A minibinder for a bacterial cupin type-2 domain

Much of this site on a bacterial cupin type-2 domain-containing protein is loop, rich in carboxylates mixed with arginines, with only a few nonpolar side chains to grip. A binder has to compete with water for those charged groups and for exposed backbone while covering what hydrophobic surface there is. All structures and outcomes described here were computed by structure prediction, and binding was never measured.

Target sequence: MTSTPVRTLAEGRLLDQPWGRLTWLASRELGNSTTMTFGRVIIPAGQTNPRHRHPNCDEILHLLSGRIEHSLGGESFVLKPGDTISIPAGEWHNARALDEVDAEMVICFSSSDRETEFEGG

Starting binder sequence: MSFEERVRRADEALFRFVAELRRRGYDVRGVKLEYYESDGILRAIAHMKASVEVIAKINRFLRSQGVRVIEFSL

Predicted complex (target, then binder):
């Protein structure tokens, strides 16, 4: 078989942002999903990603290590490892790494072409 | 309209908007979009150096032009 359904971490699309590191692992652009986007995120200690929303898809975030303060609309929640937050399409959100510890999580979206909008525009 | 023509039109509109932002004093540098089409929708990965406020303005403009951004690379 000349292709495999398995994608390694090294085959992901790495994106370094000022606030953290995203590794995209599945999407239409990557060629391995027509329905979902999946990625791995590291938010270094003390960092916060910008408030944003995904108008065309729901998001599931599952925390693997560290602790985060995760906003959702006008509310905020603290997640510990093993916690999962469901982010409905169109809801403004972000995450801040707590306790001077890097936070690691996986994120899944109900679109292979997830749209992103930033708050304030 | 072909994909290439849609990209050209969107990119031209974007750079006129960016020029206006710069004329108004906003700092935005290194603007480049990588376009693709999915489900009839023109989508992009956007690269730029700018504040979140400026990115939000550009994002809103791109939506008005029918471009849906999936990622901003800062």
């Amino acid at each position: 078989m000349t292709s495999t359904p398995v994608r390694t971490l090294a085959e992901g699309r790495l994106l370094d942002q000022p606030w953290g590191r995203l590794t995209w692992l599945a999407s239409r652009e990557l060629g391995n999903s027509t329905t979902m986007t999946f990625g791995r995120v590291i938010i270094p200690a003390g960092q916060t990603n910008p408030r944003h929303r995904h108008p065309n898809c729901d998001e599931i975030l599952h925390l693997l290590s560290g602790r985060i303060e995760h906003s959702l609309g006008g509310e905020s929640f603290v997640l510990k490892p093993g916690d999962t937050i469901s982010i409905p399409a169109g809801e403004w959100h972000n995450a801040r790494a707590l306790d001077e510890v890097d936070a690691e999580m996986v994120i899944c979206f109900s679109s292979s072409d997830r749209e992103t909008e930033f708050e304030g525009g | 309209m072909s994909f290439e023509e849609r990209v050209r039109r969107a990119d031209e509109a974007l750079f006129r908007f960016v020029a206006e932002l710069r004329r108004r004093g906003y700092d935005v540098r290194g603007v480049k979009l990588e376009y693709y089409e999915s489900d009839g929708i023109l989508r992009a990965i956007a690269h730029m150096k700018a504040s979140v406020e400026v990115i939000a303005k550009i994002n809103r403009f791109l939506r008005s032009q029918g471009v849906r951004v999936i990622e901003f690379s800062l």

In the starting model, the 74-residue binder laid residues 68 to 74 against two target segments, Asp113 to Phe118 and Leu15 to Pro18. Its second helix covered target Phe118 and the end of that chain, while its first two strands presented Tyr36, Ser38 and Arg43 to target Asp113. A script chose the substitutions, and each design was made from, and compared with, the best so far, called the incumbent.

The first design combined R63K in the second helix with S73H in the third strand, and its predicted affinity was higher. Binder Lys63 kept the arginine's salt bridge to target Glu117, although it lay near the like charge of target Arg53. Binder Ser73 had only grazed target Leu15 and Gln17, whereas the larger histidine rested against Leu15. The added packing may have helped, but neither substitution was tested alone. Both were carried forward.

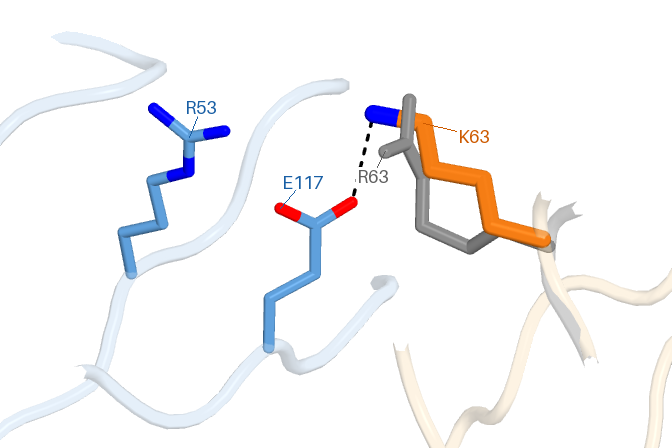
R63K near target Arg53 and Glu117, with the old side chain in gray, the new one in orange and target residues in blue. Each close-up shows one of several predicted models, with close polar atoms joined by dashes; only those that persist from model to model count as bonds in the text.

I70H, in the loop before the third strand, was predicted to be very damaging to this incumbent. The isoleucine had lain against target Asp113 and Arg114, its backbone hydrogen-bonded to Arg114 and Thr116. Histidine instead bonded to target Glu29 and Asp113. Binder Asn59 picked up a bond to the backbone of target Thr116, and binder Tyr36 lost its packing on Asp113. The new polar contacts apparently did not repay the loss of the loop's original hold.

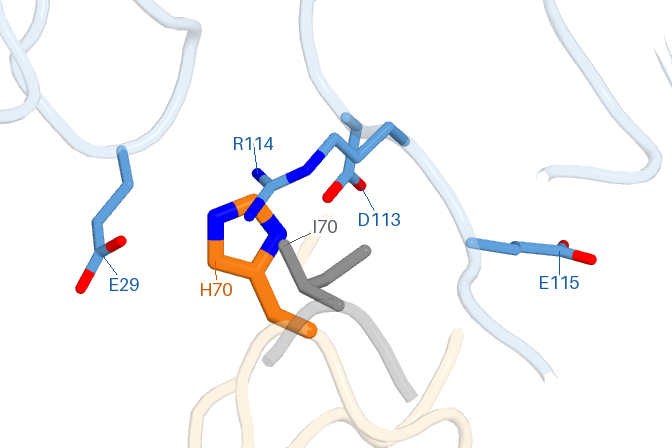
I70H with target Glu29, Asp113, Arg114 and Glu115.

I55A, in the second helix, was predicted to be tolerated, with no clear gain or loss. Alanine still touched target Phe118, suggesting that a large side chain was not essential here. Contacts elsewhere with target Gly120, Pro18 and the Phe118 backbone dropped away without evident cost. The incumbent kept Ile55.

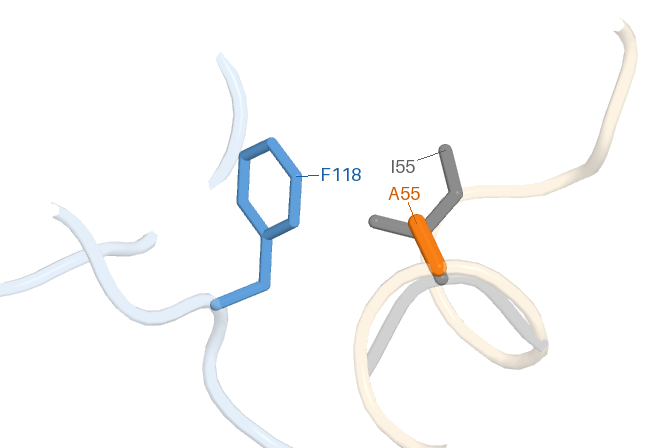
I55A beside target Phe118.

Substituting the binder's C-terminal residue, L74D, gave a poorer predicted binder. Leucine had packed against target Gln17 and Pro18 and made a backbone hydrogen bond to Gln17, but aspartate found no lasting partner. The bonds from binder Glu71 to target Trp24 and from binder Asn59 to target Phe118 also disappeared. A short, charged side chain probably prefers water to the face of a proline ring.

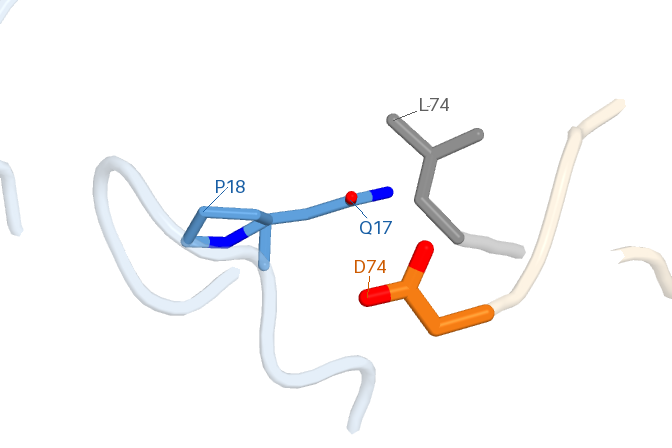
L74D with target Gln17 and Pro18.

The design pairing S38E in the first strand with K63Y in the second helix was far inferior by the score. Binder Ser38 had hydrogen-bonded to target Arg28 and Asp113, and binder Lys63 had paired with target Glu117. The variant could not be placed reliably, so its contacts are unknown. A new carboxylate beside Asp113 and the removal of a salt bridge are both plausible causes.

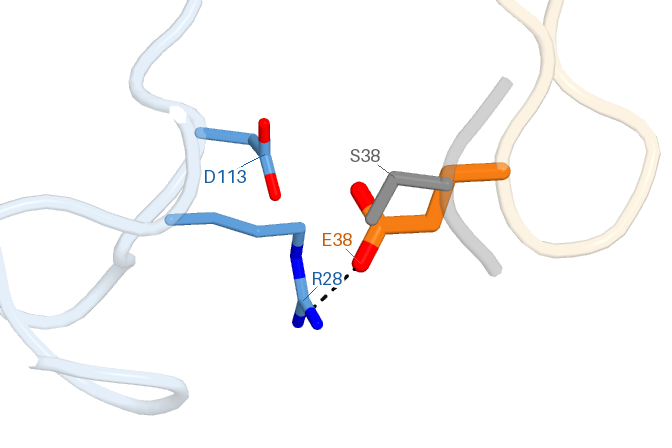
S38E with target Arg28 and Asp113.

With N59R in the second helix and V69L in the following loop, predicted affinity was much lower. In the incumbent, binder Asn59 touched target Glu117 and bonded to the backbone of Phe118, while binder Val69 shared a backbone hydrogen bond with target Thr116. No trustworthy binding mode emerged for the variant. Either larger side chain might have crowded this close approach of the two chains.

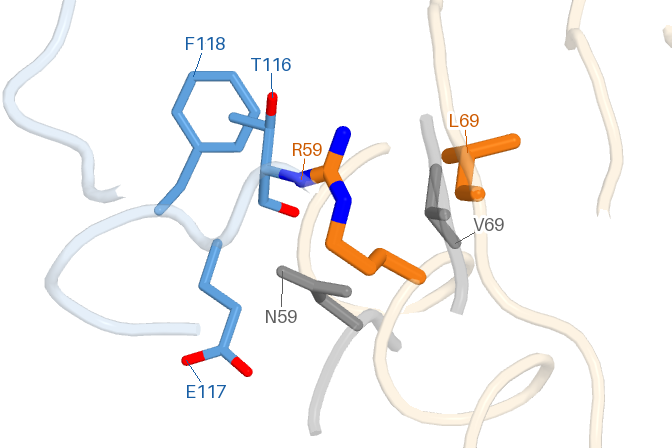
N59R and V69L with target Thr116, Glu117 and Phe118.

E71Y, in the third strand, was predicted to be harmful. Glutamate had formed a salt bridge with target Arg114 and a hydrogen bond with Trp24. Tyrosine gave up both, lying against target Arg13, Leu15 and Trp24 and bonding to Ser27, and contacts along the binder's second helix shifted too. Broader packing seemingly could not replace a well-placed negative charge.

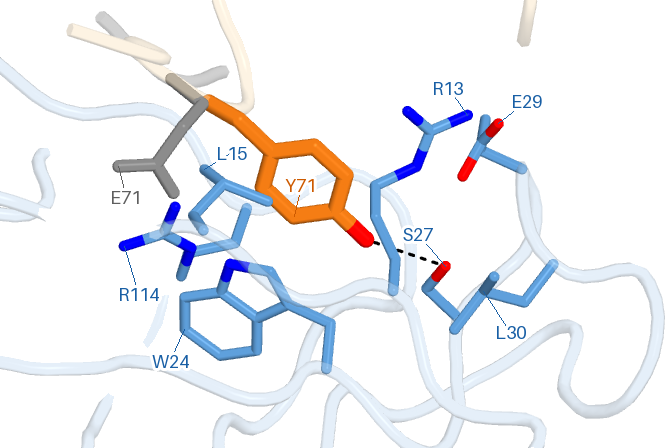
E71Y among target residues including Arg13, Leu15, Trp24, Ser27 and Arg114.

Introducing two lysines, N59K and I70K, produced a far poorer predicted binder. The original helix and loop residues had together contacted the target stretch from Asp113 to Phe118, and without them the model settled on no convincing arrangement. Although that stretch is acidic overall, adding positive charge was evidently not enough. The share of each lysine in the loss is unknown.

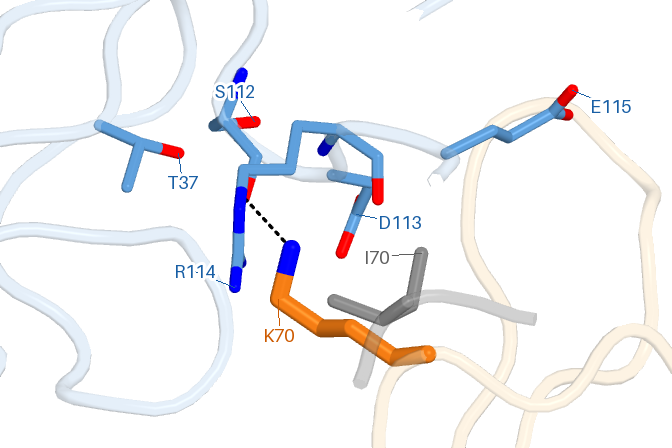
I70K with target Thr37 and Ser112 to Glu115.

V69E alone was predicted to be severely damaging. The loop valine's one steady contact had been its backbone bond to target Thr116, which glutamate could in principle also make, yet the variant had no dependable placement. The contacts therefore do not explain the result. Valine may help hold the loop in shape, which would also fit the earlier design containing V69L.

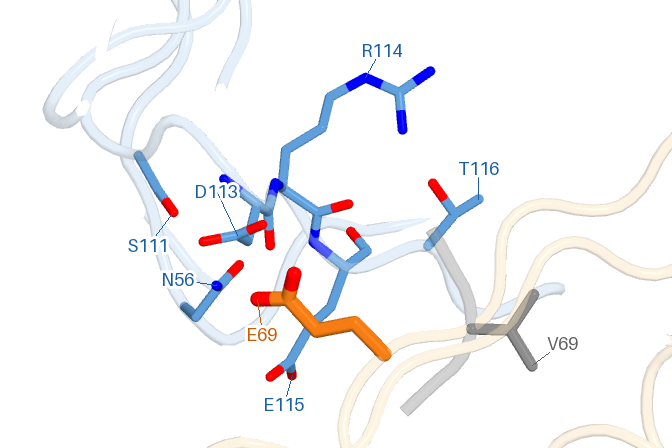
V69E laid onto the earlier design's pose, near target Asn56, Ser111 and Asp113 to Thr116.

The conservative substitution L74V left the design inferior by the score. Valine only brushed target Asp16 and Gln17, lacking both the leucine's packing on Pro18 and its backbone bond to Gln17. Taken with L74D, this suggests that the binder's terminal side chain needs reach as well as nonpolar character.

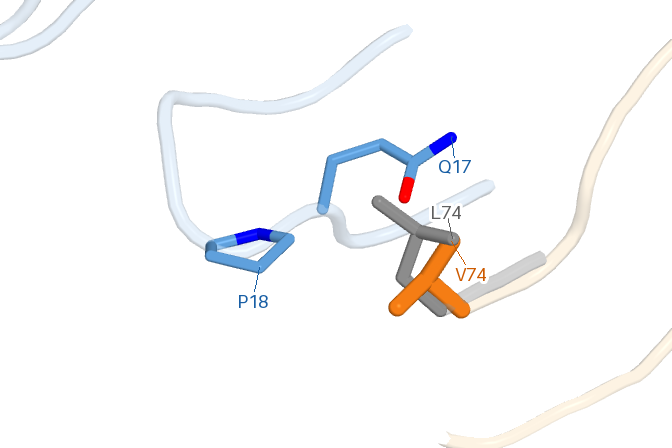
L74V with target Gln17 and Pro18.

Q65E, in the second helix, was predicted to be harmless but brought no advantage. Neither residue made a persistent contact with the target, which is consistent with the added charge mattering little. The substitution was not kept.

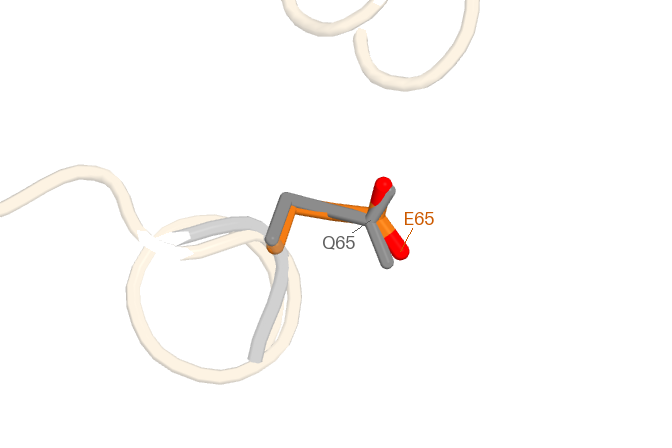
Q65E, with no target residue close enough to be drawn.

Predicted affinity was about the same after H73E in the third strand. Glutamate preserved the packing on target Leu15 and added a salt bridge to target Arg13, while binder Val52 lost touch with target Phe118. A surface ion pair often gains little more than it costs to strip water from its charges, which may apply here. The incumbent retained His73.

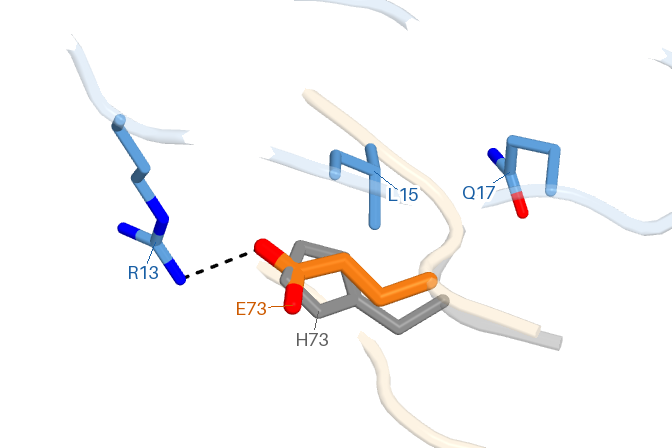
H73E with target Arg13, Leu15 and Gln17.

N59G, which removed a side chain from the second helix, was predicted to be advantageous. The asparagine's packing on target Glu117 and its bond to the Phe118 backbone were gone, glycine made no stable contact, and binder Lys63 no longer packed against Glu117. These losses cannot explain a gain. Possibly the target's tail fitted better with more room, in keeping with the poor predictions for the paired substitutions that put arginine or lysine here. This design became the incumbent.

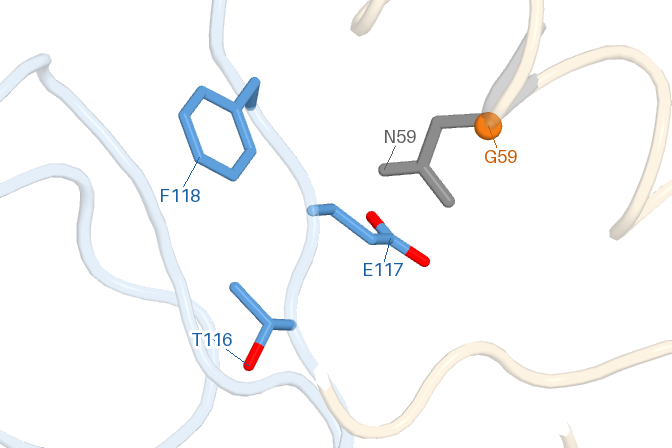
N59G with target Thr116, Glu117 and Phe118.

I70H was then tried on the Gly59 incumbent and was predicted to be helpful. This time histidine kept the isoleucine's packing on target Asp113 and Arg114 and its backbone bond to Thr116, adding hydrogen bonds to Asp113 and the Arg114 backbone. Binder Arg43 and Glu71 gained salt bridges to target Asp113 and Arg13, respectively, although binder Ser38 lost its bond to target Arg28. Only position 59 distinguished this design from the earlier I70H design, so glycine presumably let the histidine settle without disturbing the loop. His70 was carried forward.

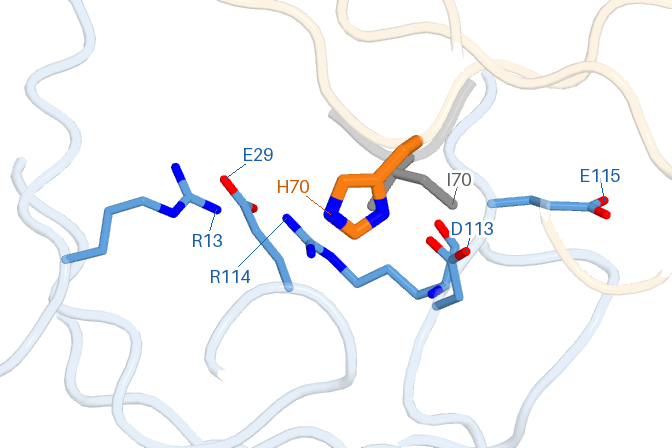
I70H with target Arg13, Glu29 and Asp113 to Glu115.

The reversion H70I, made together with H73N, lowered predicted affinity. Asparagine still touched target Leu15, and isoleucine still lay against target Asp113 and Arg114, but the histidine's hydrogen bond to Asp113 was lost. So were the salt bridges that had arrived with binder His70, while binder Glu34 and Asp39 sat near target carboxylates. This points toward the reversion, though a contribution from H73N cannot be excluded.

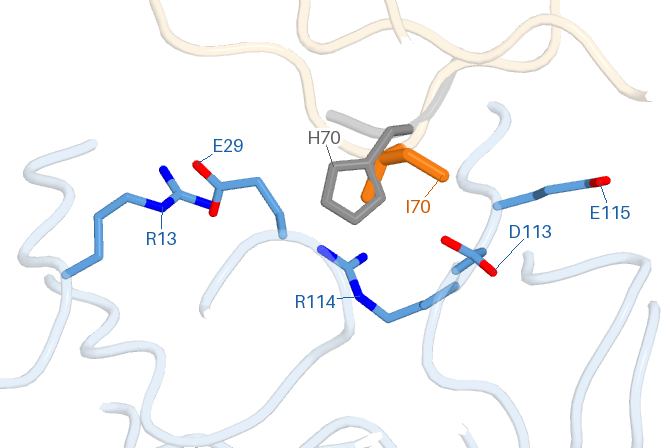
H70I with target Arg13, Glu29 and Asp113 to Glu115.

A design with V52L in the second helix and E71L in the third strand was a much poorer predicted binder. Binder Val52 had rested on target Pro50, and binder Glu71 had linked target Arg13, Arg114 and Trp24. The variant's position on the target was too uncertain to assign contacts. Loss of the carboxylate is a likely cause, given E71Y, but extra bulk at position 52 may also have mattered.

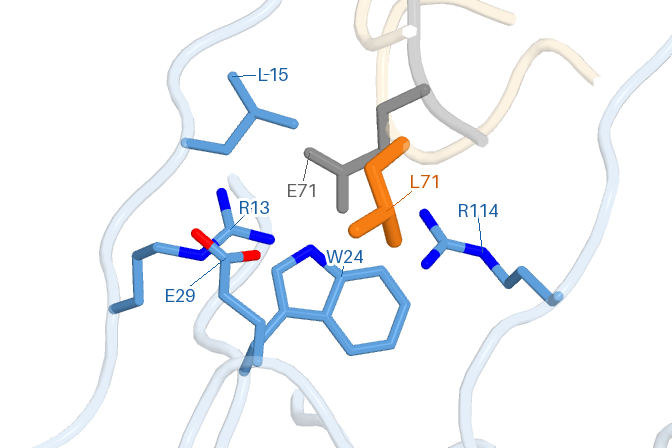
E71L laid onto the earlier design's pose, near target Arg13, Leu15, Trp24, Glu29 and Arg114.

The best design overall carried N59G, R63K, I70H and S73H. It was far superior to the start by the score, and its interface was predicted with confidence.

Final binder sequence: MSFEERVRRADEALFRFVAELRRRGYDVRGVKLEYYESDGILRAIAHMKASVEVIAKIGRFLKSQGVRVHEFHL

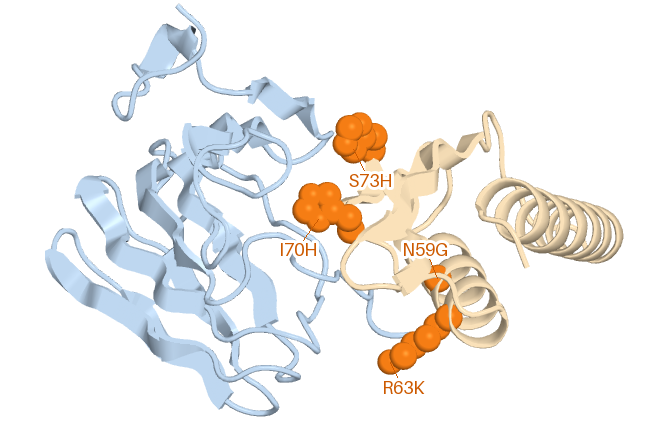
The whole final complex, with the target in pale blue, the binder in pale orange and side chains that differ from the start as orange spheres.

For this target, the predictions favor a binder whose residues 69 to 74 hold target Thr116 and Gln17 through backbone hydrogen bonds. Within that binder segment they prefer valine at 69, a carboxylate at 71 to meet target Arg13, Arg114 and Trp24, and a nonpolar side chain at 74 long enough to reach target Pro18. Histidine and glutamate served about equally at 73, both covering target Leu15. Histidine at 70 was preferred with glycine at 59 and strongly disfavored with asparagine there, so a rejected substitution can merit another test after the interface changes.

Around this core, the favored model surrounds target Asp113 with hydrogen-bond donors and positive charge from binder Tyr36, Ser38 and Arg43, and offers target Glu117 a basic residue at 63. Nonpolar binder residues at 52, 55 and 56 cover target Pro50 and Phe118, with alanine sufficient at 55. The predictions argue against removing the charge at 71, shortening residue 74 or placing an acid at 69. Less certainly, because these came only in pairs, they also discourage long basic side chains at 59 or 70, an acid at 38 and tyrosine at 63.